# Shaping a nanobody against a DUF4168 protein

The target, a DUF4168 domain-containing protein from Acetobacteraceae: MENDMASFQTGNSGDAQPGSRPDNDMVSRVGVAAGKIALIQQEFTIQAQAETESDAREALAARARADAERAIDEQGISIQDYNAVLTAAETDKDLEQRLLEAAREVI

The starting nanobody: QVQLVESGGGLVQAGGTLKLSCAASGSTSIIYAMAWYRQAPGKQRELVASIISSGTIYYADSVKGRFTISKDNAENTLYLRMNSLKPEDTAVYYCKAELAFRIEPDSYWGQGTQVTVSS

In silico complex, binder last:
Amino acid sequence: MENDMASFQTGNSGDAQPGSRPDNDMVSRVGVAAGKIALIQQEFTIQAQAETESDAREALAARARADAERAIDEQGISIQDYNAVLTAAETDKDLEQRLLEAAREVI
Amino acid sequence: QVQLVESGGGLVQAGGTLKLSCAASGSTSIIYAMAWYRQAPGKQRELVASIISSGTIYYADSVKGRFTISKDNAENTLYLRMNSLKPEDTAVYYCKAELAFRIEPDSYWGQGTQVTVSS
């Protein structure tokens, strides 16, 4: 009878795991970025209310978008992965809570 | 999709108290930024108070110390407790929800609830 060969691992971290839940490190990074983005959005709303010129409001919006993208990039994650995790959280209450906890630490 | 239903408006004498509620349904609202706006007759809609998911709160100067915003995450409900009401607070009050965690947030508005403060 053939013996089962013992598994041998080369020590590589595996490839991405399609369809699996994000690991704790990904959740933490997305949550930190999300918390920063929430602050950026709140500050934009306050500033835009005080601004009456339409060109100036558009400039504020463009800056808020750029700052949001930078917050994601600074966490070392892609915008696609960021959005995918947020989409998953729409139907996963435990993931949403973990993200909320990570976002709260940004203050 | 998010639906917002406001309640708690009404007629109250100056110095009185009202508590507004905004029940959010659909996508989970605890990820969103939520806010109260108001629009008095002949005025532009203005931000009254907002709360983001981290718990950071903003109040307009005209209401600071008199109004309290809070959010019940278990009920997905935003509140505005309004104390020491003045005739100047008379307005339609709107609940707003934003997907604050997204780069291009979608905004959702309730239909509004009338608050009238008689002198």

Residues are numbered sequentially along each chain, without an antibody numbering scheme. The structures are computed, and every effect on binding described here comes from a calculation, not an experiment.

The site is mostly helical. From the nanobody's CDR2, Ile52 rests on target Ala38, Leu39 and Gln42, Ser50 hydrogen-bonds to Gln42, and Tyr58 lies against Ile46. From CDR3, Phe101 covers target Ala34, Ala38 and Leu86, while Arg102 forms a salt bridge with Glu90.

Each trial changes the parent sequence, meaning the best design so far.

## Trial 1: T56R, R102I, E104W

Together, T56R, R102I and E104W are disfavored by the calculation. In the parent, binder Thr56 rests on target Leu39, Arg102 meets Leu86 and Glu90, and Glu104 grazes Arg65. The variant has no reliable placement, so its contacts cannot say which change is responsible. The parent stays.

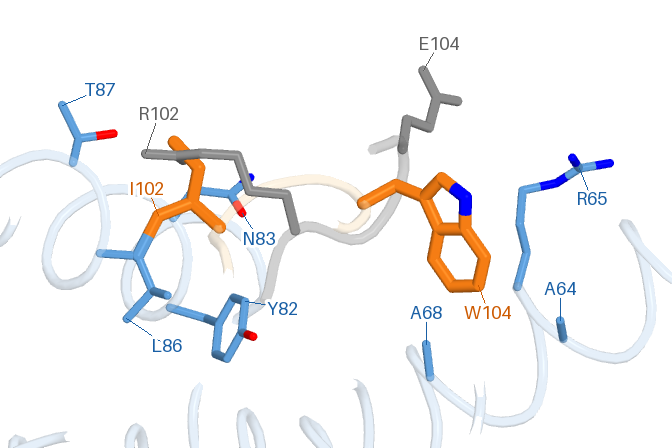
R102I and E104W near target Arg65, Tyr82 and Leu86, with old side chains gray, new ones orange and target residues blue. These views use one predicted model apiece and draw its polar contacts as dashes; the text counts only contacts that most of the models share.

## Trial 2: Y58A, R102I

With Y58A and R102I, the nanobody is predicted to bind worse. Alanine lacks the ring that binder Tyr58 lays on target Ile46, and isoleucine cannot form Arg102's salt bridge. Either loss might matter, but the pose is too uncertain to tell, and both changes are dropped.

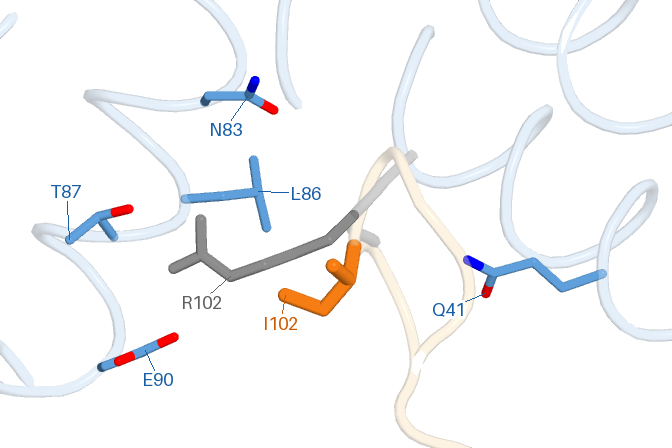
R102I with target Asn83, Leu86, Thr87 and Glu90.

## Trial 3: I52T, P105R

The pair I52T and P105R is expected to hurt. Threonine offers less nonpolar surface than binder Ile52 to target Ala38 and Leu39, while arginine replaces a rigid proline resting on Gln41. These are only plausible costs, since no dependable pose emerges. Neither change is kept.

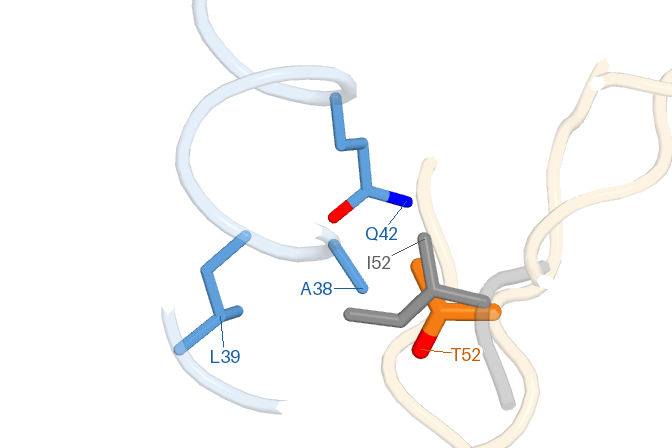
I52T, with the variant laid onto the parent's pose, beside target Ala38, Leu39 and Gln42.

## Trial 4: A33M

A33M leaves predicted binding about the same. Binder Ala33, in CDR1, has no steady contact, and the longer methionine only brushes target Thr45. Framework Leu47 gains packing on Gln49, but the parent is retained.

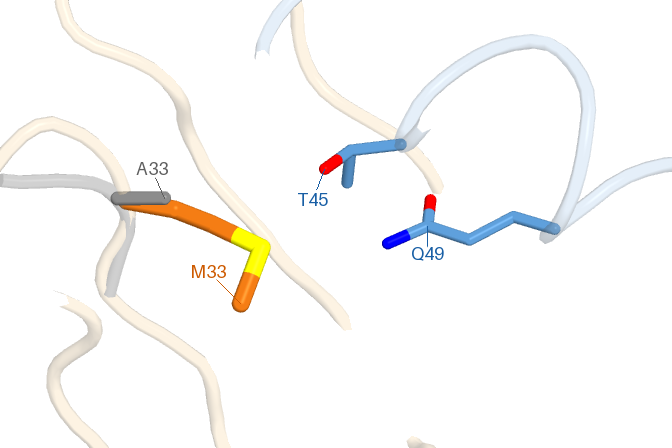
A33M, with the old binder laid onto the new pose, near target Thr45 and Gln49.

## Trial 5: E104W

On its own, E104W is predicted to diminish binding. A glutamate that hardly reaches target Arg65 becomes a bulky aromatic, and the model no longer settles on a trustworthy pose. The contacts offer no explanation, and the change is set aside.

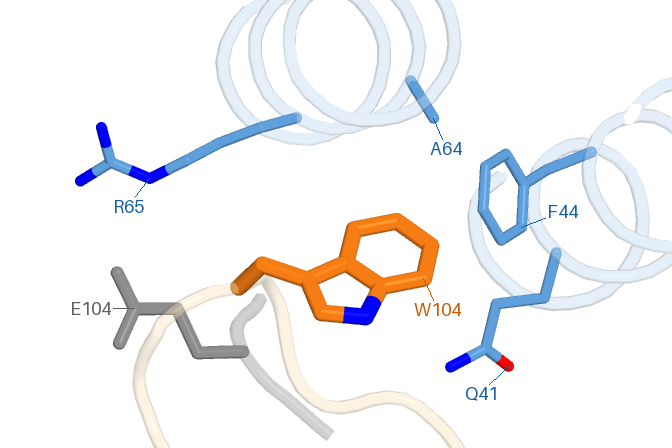
E104W with target Gln41, Phe44, Ala64 and Arg65.

## Trial 6: Y32F, T56R, R102I

The combination of Y32F, T56R and R102I is favored by the calculation. Binder Tyr32 has no steady partner, whereas Phe32 sits against target Ala34, Leu86, Leu100 and Ala103, a nonpolar patch where a hydroxyl would probably be costly to bury. Arg56 keeps the contact with Leu39 and adds a salt bridge to Glu43. Ile102 moves from the Glu90 side to Ala68 and Ile72, and binder Phe101 leaves Ala34 and Ala38.

Y32F is the only change absent from trial 1, which makes it a candidate for the gain, though it is not isolated. All three enter the parent sequence.

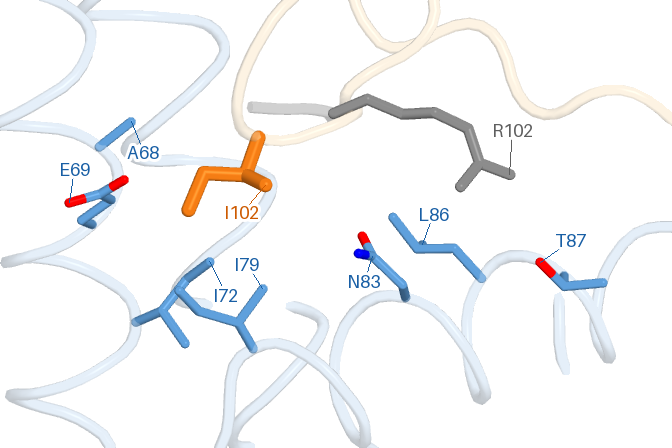
R102I with target Ala68, Ile72, Asn83 and Leu86.

## Trial 7: G55I, E98Q, L99P

With G55I, E98Q and L99P, the modelled interface improves. Ile55 gives CDR2 a side chain where glycine has none, reaching target Arg104 and the terminal Ile107. Binder Ile52 and Arg56 also engage Ile107. In CDR3, neutral Gln98 packs against target Gln41, which the glutamate only skims, while Pro99 touches it as lightly as leucine does. The credit cannot be divided, and all three carry forward.

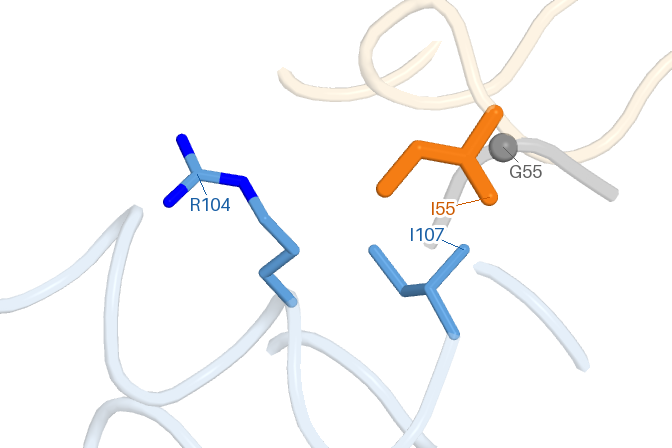
G55I beside target Arg104 and Ile107.

## Trial 8: I55G, A100L, I102R

I55G, A100L and I102R are predicted to bind far worse as a set. Gly55 gives up target Arg104 and Ile107. Binder Leu100 only grazes the target and lacks Ala100's backbone hydrogen bond to Tyr82. Arg102 leaves the Ala68 and Ile72 surface for Leu86 and Thr87. The pose shifts, pulling binder Phe32 off Ala34 and Ile52 off Ala38 and Leu39, so the damage may be spread widely. The parent stands.

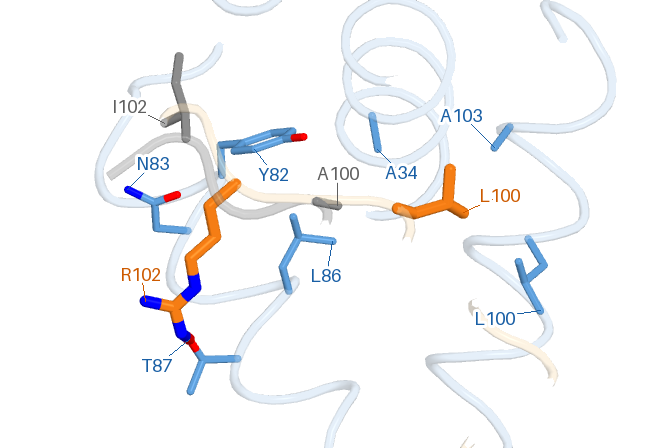
I102R and A100L among target Ala34, Tyr82, Leu86 and Thr87.

## Trial 9: S27N, P99T

After S27N and P99T, the modelled interface deteriorates. Binder Ser27 and Pro99 lose their faint contacts with target Glu90 and Gln41, and Phe32 slips off Ala103. Backbone hydrogen bonds appear elsewhere without rescuing the variant. Proline may help hold CDR3 in shape, but the contacts do not establish that. Both changes are discarded.

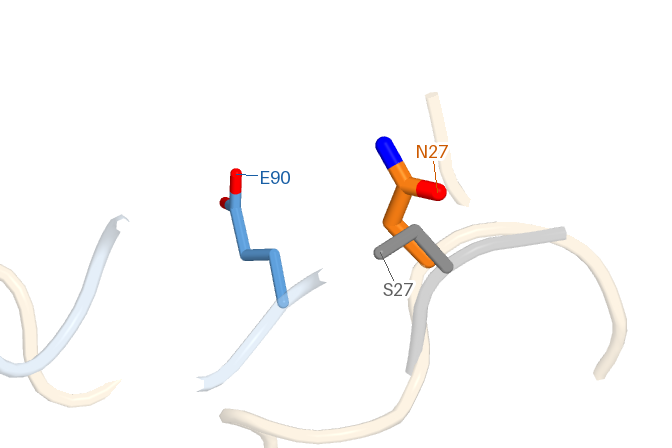
S27N near target Glu90.

## Trial 10: I30W, Y58F

The calculation disfavors I30W with Y58F. Binder Ile30 rests on target Ala89, while the larger tryptophan merely brushes Leu86 and Glu90. Phe58 meets Ile46 just as tyrosine does. A poor fit at position 30 is the more visible suspect, though the lost hydroxyl is not cleared. The parent is unchanged.

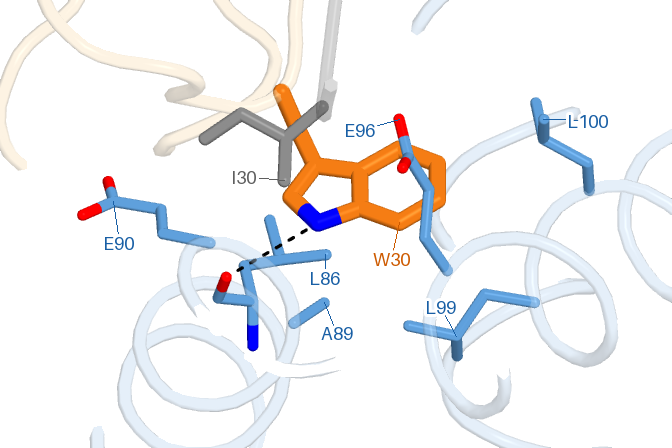
I30W with target Leu86, Ala89, Glu90 and Glu96.

## Trial 11: A33M, E104W

Combining A33M and E104W is predicted to boost binding. Neither old side chain has a steady contact in this parent. Met33 now lies along target Gln41 and Gln42, and Trp104 lays its broad ring against Gln41, Phe44 and Ala64. Both join the parent sequence.

Singly, on the starting design, these changes were computed as neutral and harmful, respectively. They may cooperate around Gln41, or the intervening changes may have positioned the loops to use them.

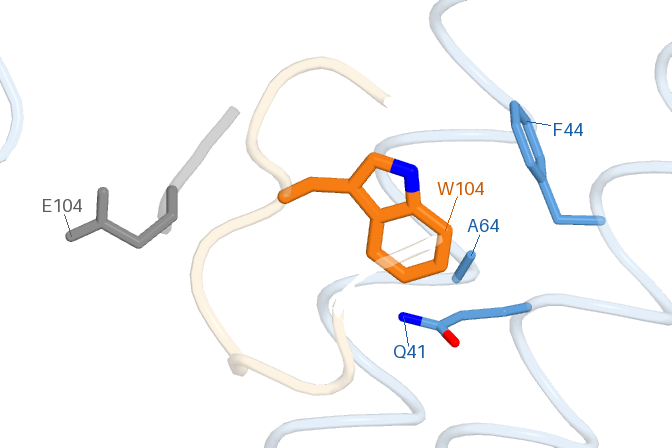
E104W, with the old binder laid onto the new pose, beside target Gln41, Phe44 and Ala64.

## Trial 12: S27D, I55L, R56S

S27D, I55L and R56S are expected to hurt greatly. Asp27 loses serine's contact with target Glu90, perhaps through repulsion between like charges. Leu55, branched differently from isoleucine, loses Arg104 and scarcely reaches Ile107. Ser56 hydrogen-bonds with Gln42 and Ile107 but gives up arginine's packing on Leu39 and Ile107. The polar contacts apparently cannot make up for these losses, and none of the changes survives.

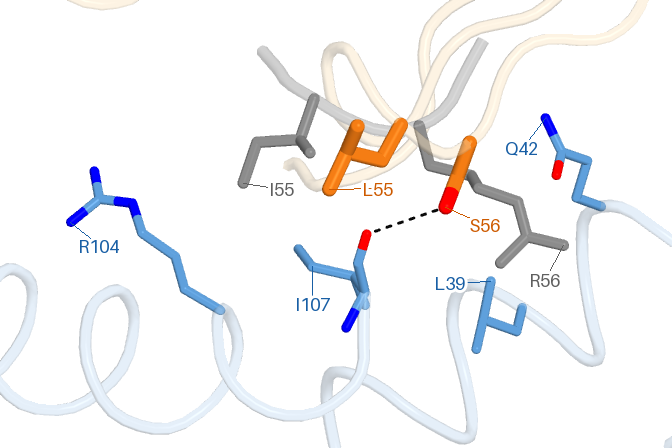
R56S and I55L with target Leu39, Gln42, Arg104 and Ile107.

## Trial 13: A100L

A100L alone is favored by the calculation. Binder Leu100 preserves the backbone hydrogen bond to target Tyr82 and adds packing on Ala34, Ile37 and Leu86, probably filling nonpolar space that alanine leaves open. Binder Trp104 also settles against Arg65. The change is adopted, and its benefit here suggests that the setback in trial 8 came from its companions or the shifted pose.

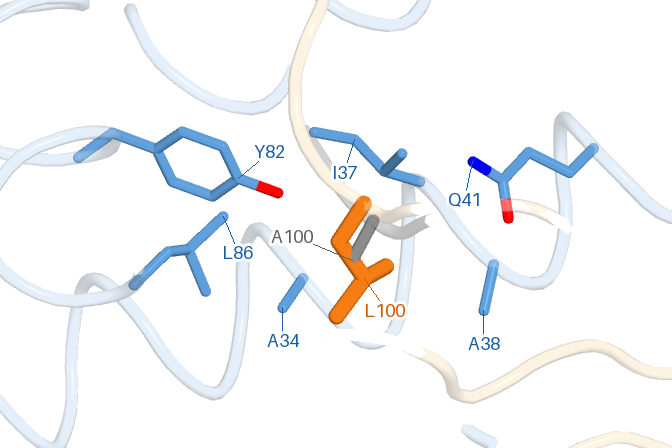
A100L among target Ala34, Ile37, Tyr82 and Leu86.

## Trial 14: F32Y, W104E

Reverting with F32Y and W104E is predicted to diminish binding. Tyr32 loses the nonpolar patch of target Ala34, Ala38, Leu100 and Ala103. Glu104 holds none of tryptophan's contacts with Ile40, Gln41, Phe44, Ala64 and Arg65. Both rings seem useful in this setting, although their separate contributions are unknown, and the parent keeps them.

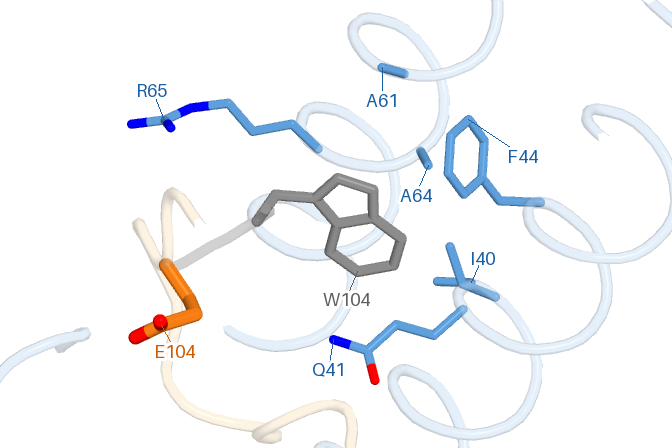
W104E with target Ile40, Gln41, Phe44, Ala64 and Arg65.

## Trial 15: I30S, F32Y, I102R

With I30S, F32Y and I102R, the modelled interface deteriorates sharply. Ser30 trades packing on target Leu86 and Glu90 for hydrogen bonds to Glu96, and Tyr32 again finds no steady partner. Arg102 regains its Glu90 salt bridge but abandons Ala68, Glu69 and Ile72. As in trial 8, the pose shifts when this arginine returns, hinting that it prefers a different arrangement. The set is rejected.

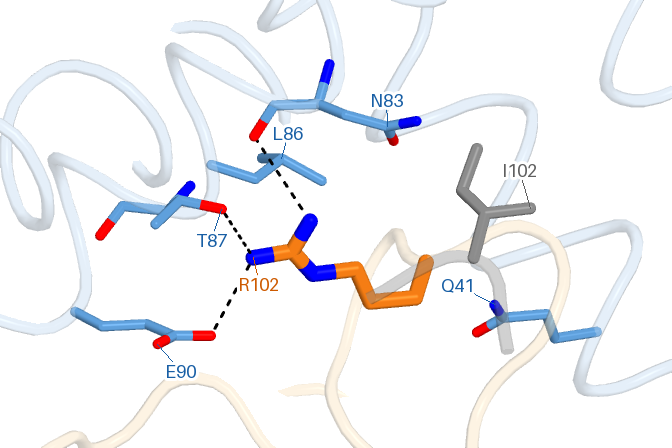
I102R, with the old binder laid onto the new pose, near target Gln41, Leu86, Thr87 and Glu90.

## Trial 16: I30S, S53L, F101L

The variant carrying I30S, S53L and F101L is predicted to bind better. Where binder Ser53 barely reaches target Leu100, leucine packs against it and Ile107, a good match of nonpolar side chains. Leu101 retains Asn83 and Leu86 while releasing Glu90. Ser30 only skims Leu86 and Glu90, and neighboring binder Ser29 moves against Glu90. Leu53 offers the clearest new contact, but is not tested alone. All three are kept.

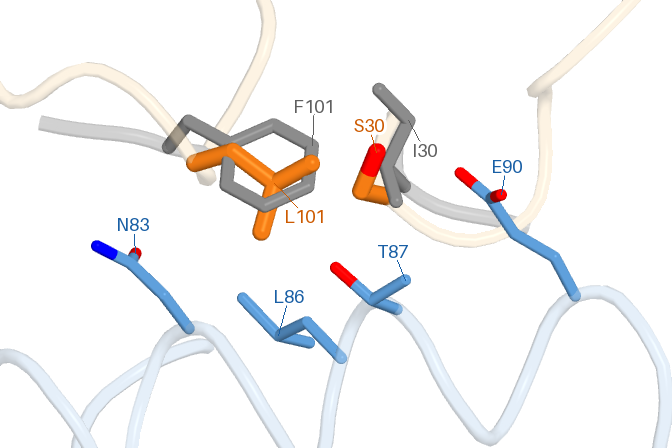
F101L and I30S with target Asn83, Leu86, Thr87 and Glu90.

## Trial 17: R56H, I57V, I103V

R56H, I57V and I103V are strongly disfavored by the calculation. His56 keeps target Leu39 and adds a hydrogen bond to Gln42, but loses Ile107. Position 57 still only grazes Gln42, and position 103 still has no steady contact. Binder Phe32 comes away from Ala38 and Ala103, so a subtle rearrangement may contribute, though the contacts only partly explain so large a drop. The parent stays.

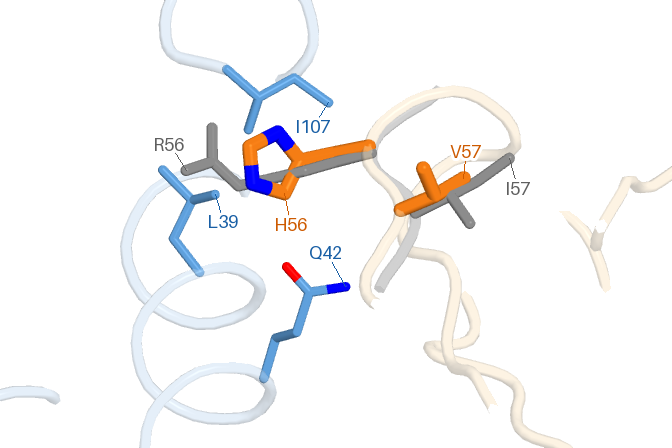
R56H and I57V beside target Leu39, Gln42 and Ile107.

## The best design overall

The design from trial 16 is predicted to bind far better than the starting nanobody, and its modelled interface is confident.

Its sequence: QVQLVESGGGLVQAGGTLKLSCAASGSTSSIFMMAWYRQAPGKQRELVASIILSIRIYYADSVKGRFTISKDNAENTLYLRMNSLKPEDTAVYYCKAQPLLIIWPDSYWGQGTQVTVSS

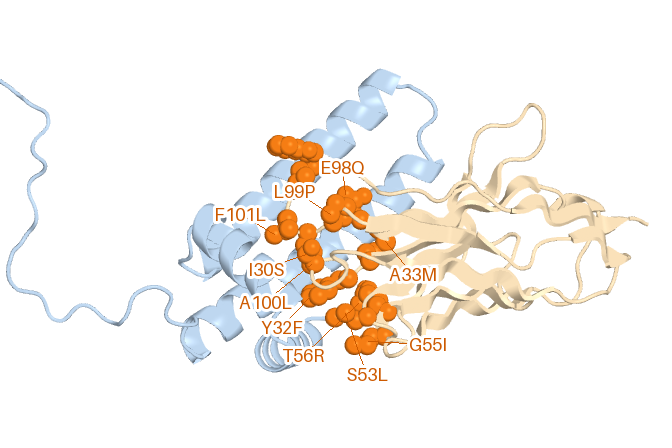
The whole final complex, with the target pale blue, the binder pale orange and side chains that differ from the start as orange spheres.

## What this target wants

The predictions favor nonpolar side chains on the patch around target Ala34. Binder Phe32 covers Ala34, Ala38, Leu100 and Ala103. Binder Leu100, the only change predicted to help on its own, adds Ile37 while its backbone bonds to Tyr82, and Leu101 covers Asn83 and Leu86.

In CDR2, they favor aliphatic Ile52, Leu53 and Ile55 around target Ile107, with a long Arg56 spanning Leu39 and Ile107. Along the helix from target Gln41 to Gln49, Met33, Leu47, Tyr58 and Gln98 supply packing and Ser50 hydrogen-bonds to Gln42. Small polar Ser27 and Ser29 suit the edge by target Glu90 and Glu96. Trp104, finally resting on Arg65, is favored only in the later setting alongside Met33.

Once this arrangement is in place, the calculation disfavors variants with tyrosine at binder position 32, arginine in place of isoleucine at 102, an acid at 27, or shorter side chains at 55 and 56, although each is tested only alongside other changes. Above all, the predictions argue against giving up well-fitted nonpolar packing for an extra hydrogen bond or salt bridge.